# Side-chain swaps in a minibinder against an SRCR domain-containing protein

The target is an SRCR domain-containing protein from Streptomycetaceae.

Target sequence: MTDSLPDDVADVLDLVLDPAEPVHVALRRQVPQLRVQSRCTCGCGTAYFALDTDKVVPAPTGPGTVVAADVQLLTGTGECPGEVLVFVEGGYLSWLEVCSWSDDVEVSLAAARRWLTSPS

Starting binder: QIFFEEKRGLLLIPDPNLKYAIVRIYGPIEKVTEKVINKIVKIVEKEAKKAREEGLPKRVATATIGSLKLKIFVRQ

All structures and outcomes here are computed predictions of the interface, not laboratory measurements.

## Round 1: Y20W and K58E

Binder Y20, on strand 3, packs against and hydrogen-bonds to target Y48, W95 and E97, while K58, on strand 4, rests on target C42. Computed binding falls sharply against the parent, the best design so far, and no reliable pose emerges. Tryptophan may fit the tyrosine's polar niche poorly, but the charge reversal at 58 could also be responsible.

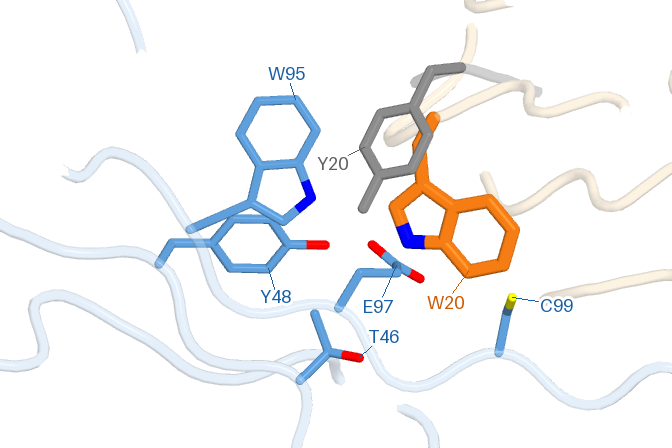
Y20W overlaid on the parent's pose near target Y48, W95 and E97, with the old side chain gray, the new one orange and target residues blue. The close-ups each come from a single predicted structure, whose polar contacts are dashed; only those that persist from model to model count as bonds in the text.

## Round 2: R8N and K58R

The binder's loop residue R8 forms a salt bridge with target D70 and hydrogen-bonds to the backbone of V67 and A68; K58 touches C42. Computed binding is essentially unchanged, and the parent stays. R58 keeps the C42 contact, while N8 only grazes D70, suggesting that R8 matters less than its contacts imply.

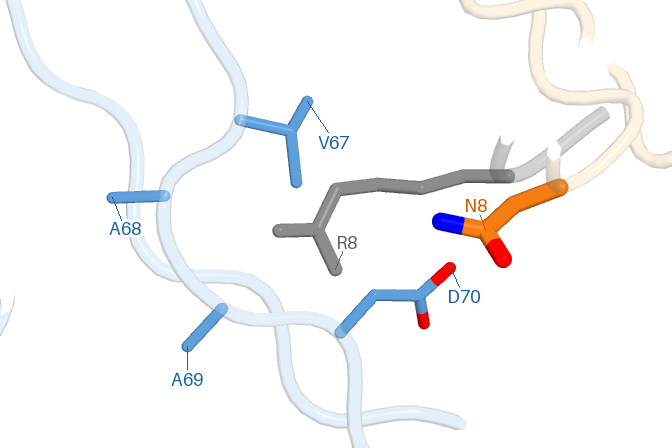
R8N beside target V67, A68 and D70.

## Round 3: L12G and R75L

Binder L12, on strand 2, lies against target F87 and W95. R75, on strand 5, pairs with target E97 and hydrogen-bonds to T46 and the V98 backbone. Computed binding goes far down, with no dependable pose. Removing a hydrophobic side chain and a charged anchor together leaves the blame unassigned.

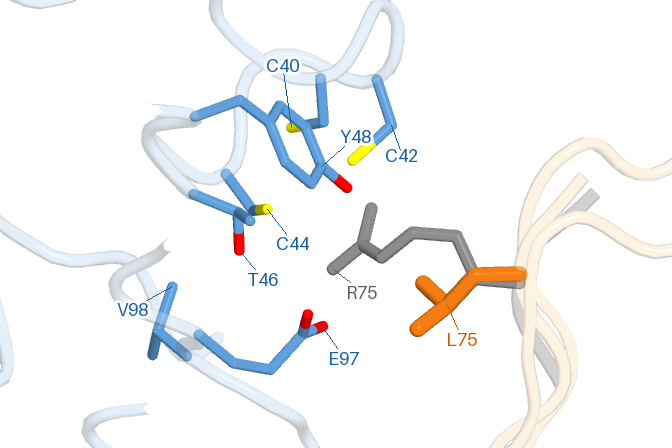
R75L overlaid on the parent's pose near target T46, E97 and V98.

## Round 4: R24T and K58R

Binder R24, on strand 3, bridges target D70 and E83 and leans on W101; K58 sits against C42. Computed binding drops steeply, and the model cannot place the binder with confidence. Since K58R was tolerated in round 2, the likely cause is threonine, too short and uncharged to engage those acids.

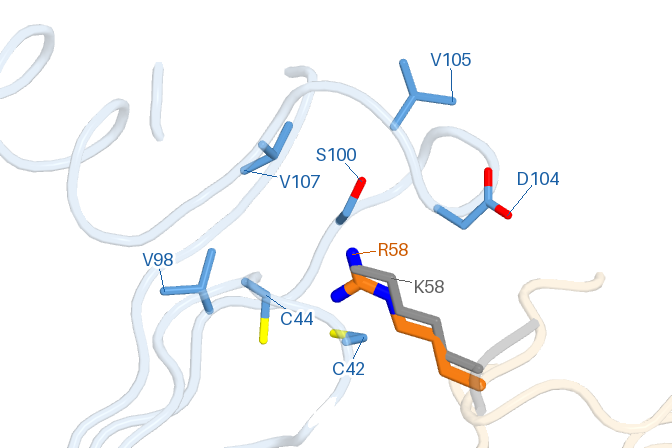
K58R near target C42, C44 and S100.

## Round 5: E5Q and F73L

On strand 1, binder E5 touches target V67; on strand 5, F73 covers target C99 and W101. Computed binding goes up, and this variant becomes the parent. Q5 contacts V66 and V67 and hydrogen-bonds to the V67 backbone, while L73 keeps the ring's partners. Binder L12 also reaches T65. Shedding a negative charge near an acidic target may help, as may the smaller leucine, but their effects cannot be separated.

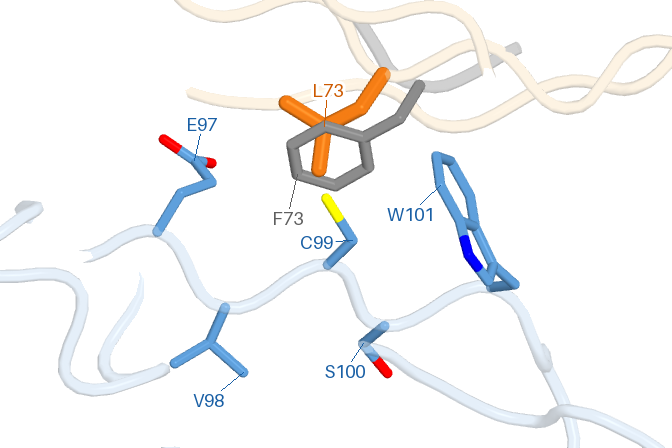
F73L beside target C99 and W101.

## Round 6: Y20F and R24K

Binder Y20 hydrogen-bonds to target Y48, W95 and E97, and R24 spans D70 and E83. Conservative as the swaps are, computed binding goes down a long way. F20 lies against T65 and W95 without hydrogen bonds, and K24 retains E83 and W101 but loses D70. Binder L12 also leaves T65 and W95. The tyrosine hydroxyl, arginine's broad charged head, or both seem important.

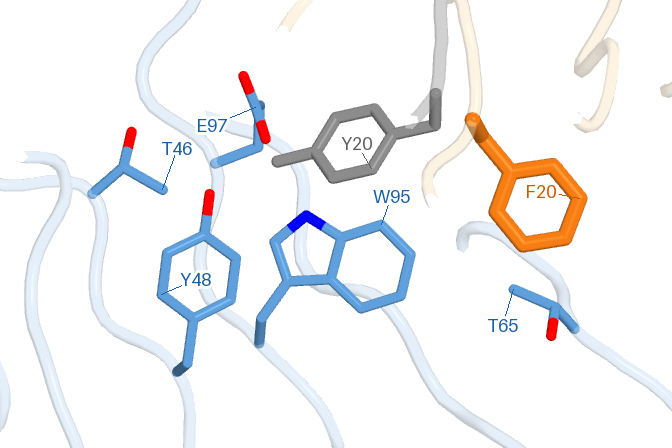
Y20F among target Y48, T65, W95 and E97.

## Round 7: R8N and R75H

Binder R8 engages target V67, A68 and D70, while R75 ties together T46, E97 and the V98 backbone. Computed binding goes down. N8 again just brushes D70. H75 touches C40 and hydrogen-bonds to E97, but the salt bridge and the other hydrogen bonds are gone. R8N was tolerated on the earlier parent, so the shorter, mostly neutral histidine is the stronger suspect.

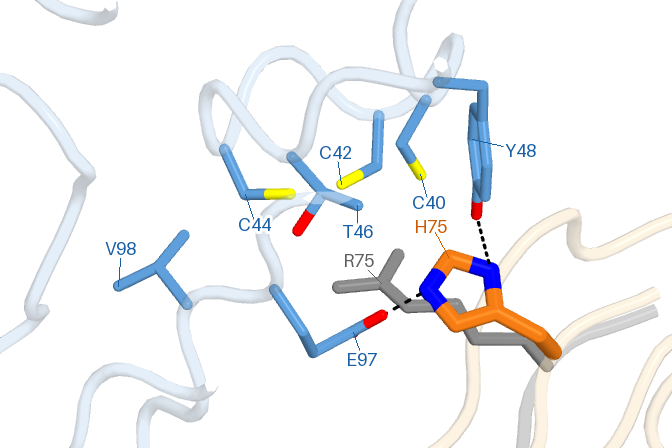
R75H near target C40, T46 and E97.

## Round 8: L12A and K58Y

Binder L12 contacts target T65, F87 and W95, and in this parent K58 pairs with E106 as well as touching C42. Computed binding declines steeply, leaving no trustworthy pose. Alanine probably leaves the aromatic patch uncovered, as glycine would, though the lost charge at 58 may contribute.

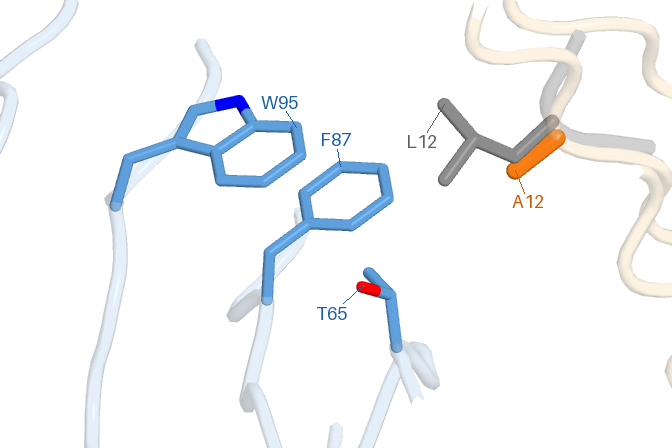
L12A facing target T65, F87 and W95.

## Round 9: L12M and R75L

The swaps replace binder L12, against target T65, F87 and W95, and R75, the partner of T46 and E97. The result is a large fall in computed binding. M12 still meets both aromatic rings, whereas L75 scarcely reaches E97. That points toward position 75, where leucine can supply neither charge nor side-chain hydrogen bonds.

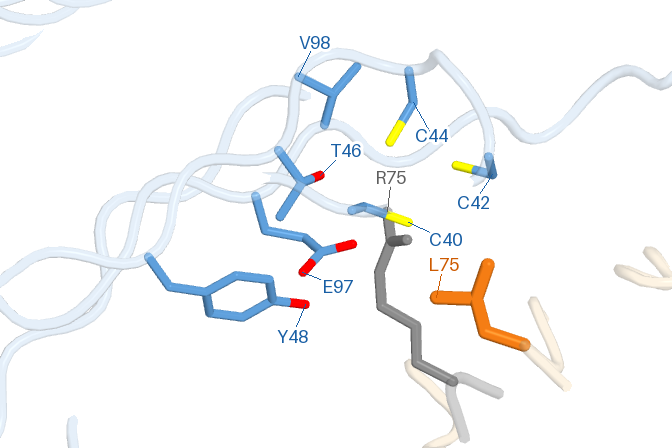
R75L near target T46, Y48 and E97.

## Round 10: L12F and V44A

Binder L12 sits on the target's T65, F87 and W95 patch; binder V44, in the helix, has no consistent target contact. Computed binding rises, giving a new parent. F12 meets F87 and W95, binder F3 gains target V66, and A44 stays out of the interface. A ring plausibly suits these aromatic neighbors, although an indirect effect of V44A cannot be excluded.

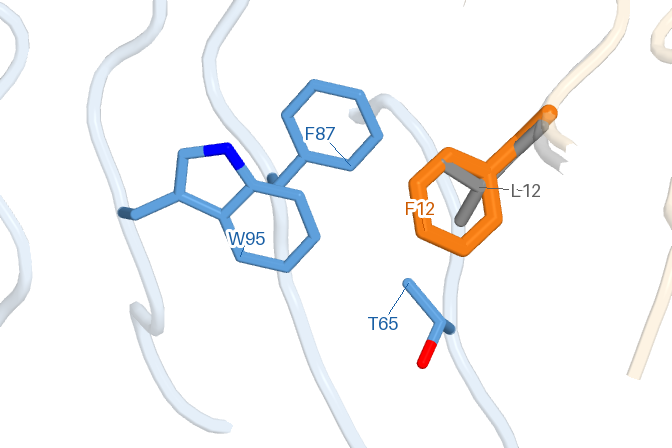
L12F against target F87 and W95.

## Round 11: Q5N and F12Y

Binder Q5 touches target V67 and hydrogen-bonds to its backbone, while F12 rests on F87 and W95. Computed binding goes up, and both swaps carry forward. Y12 adds T65 to the aromatic contacts, and binder R75 gains a hydrogen bond to Y48. Meanwhile N5 makes no lasting contact, and R8 lets go of V67. Tyrosine's wider coverage may explain the gain, but neither swap is tested alone.

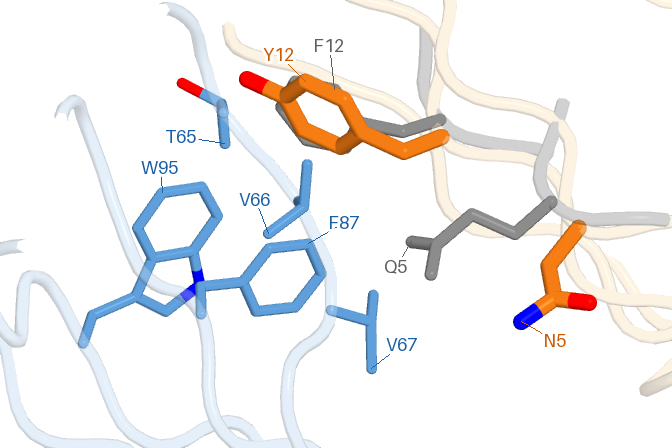
F12Y and Q5N with target T65, V66, V67, F87 and W95.

## Round 12: I22Y and L73D

Binder I22, on strand 3, fits against target F87, E97 and C99, and L73 touches C99 and W101. Computed binding plunges, and no convincing pose remains. Tyrosine may crowd this central spot, while aspartate would put a negative charge on a nonpolar surface near E97. Either could be enough.

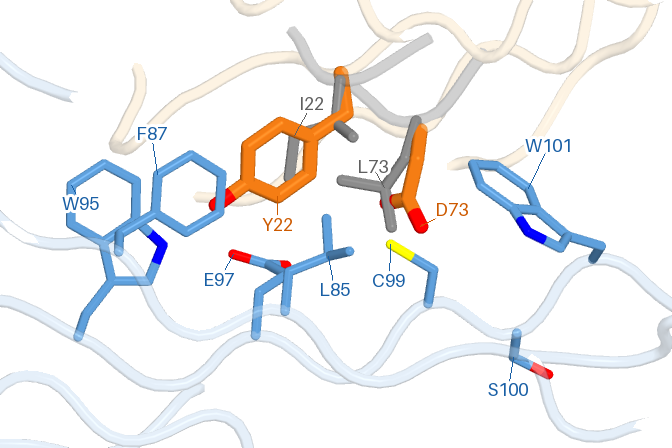
I22Y and L73D overlaid on the parent's pose near target F87, E97, C99 and W101.

## Round 13: I22R and K58Q

Binder I22 contacts target F87, E97 and C99; K58 contacts C42 and pairs with E106. Computed binding is much lower, and the binder's placement is uncertain. Despite the nearby acids, arginine may be too long and polar for the isoleucine's site. Glutamine also removes the charge that pairs with E106.

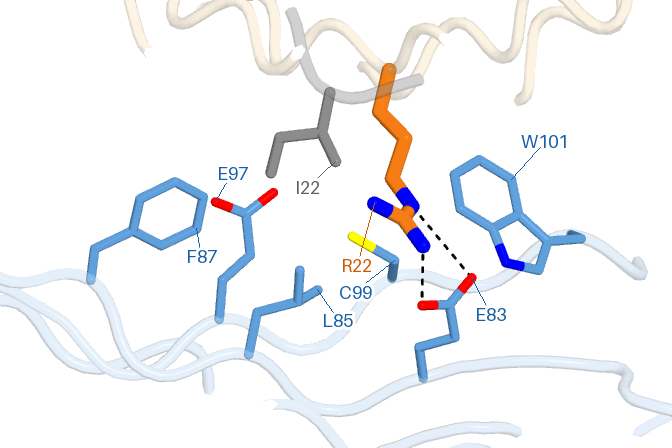
I22R near target L85, F87, E97 and C99.

## Round 14: K71Y and R75L

On strand 5, binder K71 lies along target W101, while R75 touches C40, hydrogen-bonds to T46 and Y48, and pairs with E97. Computed binding goes down heavily, without a credible pose. R75L has now accompanied a large loss with each of its partner swaps, making it the likelier cause and leaving K71Y hard to judge.

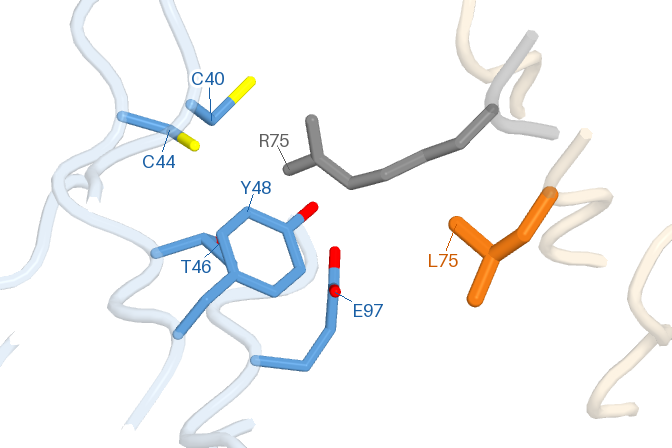
R75L among target C40, T46, Y48 and E97.

## Round 15: L10Y and L73K

Binder L10, on strand 2, touches target D70 and L85, and L73 covers C99 and W101. Computed binding decreases. Y10 hydrogen-bonds to D70 and contacts V67 and L85; K73 pairs with E97 and hydrogen-bonds to the V98 backbone. However, position 73 leaves C99, and binder R24 loses D70 and Q72. The new polar contacts apparently fail to repay those they replace.

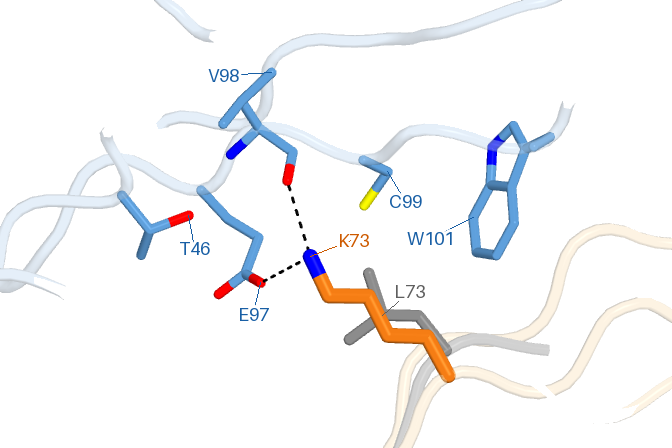
L73K near target E97, V98, C99 and W101.

## Round 16: K19R and K71I

Binder K19, on strand 3, rests on target Y48, and K71 on W101. Computed binding goes down markedly. Both replacements keep those partners, so the local contacts do not explain the loss. Farther off, binder L10 loses D70 and L85, and R24 loses its D70 salt bridge, hinting at a shift across the sheet.

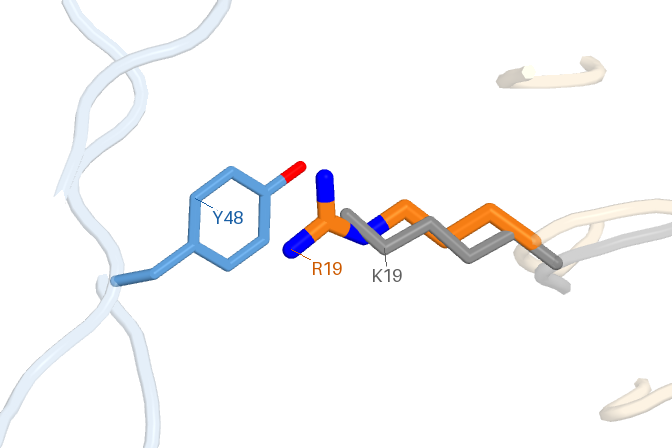
K19R beside target Y48.

## Round 17: R24Y and K58Q

Binder R24 pairs with target D70 and E83 and touches Q72 and W101, while K58 meets C42 and E106. Computed binding falls far below the parent's, with no well-defined pose. Both swaps remove a positive charge facing target acids. The earlier losses with threonine and lysine at 24 suggest that R24Y accounts for at least part of this one.

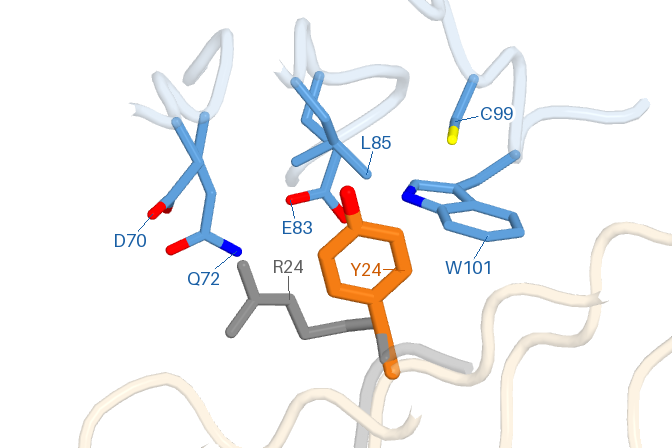
R24Y overlaid on the parent's pose near target D70, Q72, E83 and W101.

## What the predictions favor

The best design comes from round 11 and differs from the start by E5N, L12Y, V44A and F73L. Its computed binding is far above the starting binder's, and its interface is confidently predicted.

Final binder: QIFFNEKRGLLYIPDPNLKYAIVRIYGPIEKVTEKVINKIVKIAEKEAKKAREEGLPKRVATATIGSLKLKILVRQ

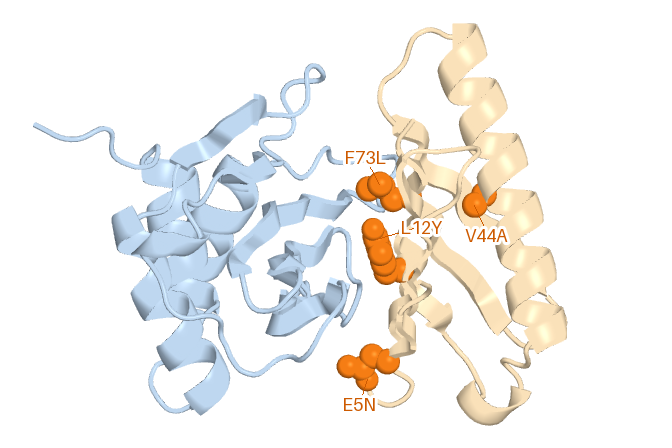
The final complex, with the target pale blue, the binder pale orange and side chains that differ from the start as orange spheres.

The predictions favor a binder sheet that covers the target's nonpolar patches while reaching its acids with long, basic side chains. Since swaps always come in pairs, each position's preference is an inference.

The strongest case is for binder R24, spanning target D70 and E83, and R75, joining E97 to T46 and Y48. Binder Y20 appears to need both ring and hydroxyl for target Y48, W95 and E97. Position 12 favors an aromatic over target F87 and W95, with tyrosine also reaching T65. Medium-sized aliphatic residues suit positions 10, 22 and 73, over target L85, F87, C99 and W101. Position 5 does well as a neutral amide, and R8 looks replaceable, at least in the starting design.

The predictions argue against replacing R24, R75 or Y20, even conservatively, shrinking position 12, enlarging 22, or putting charge at 73. Positive charge at 58 and lysines at 19 and 71 are safest retained, though the evidence is less direct. Extra hydrogen bonds and salt bridges are no guarantee of better computed binding when established contacts are lost along the way.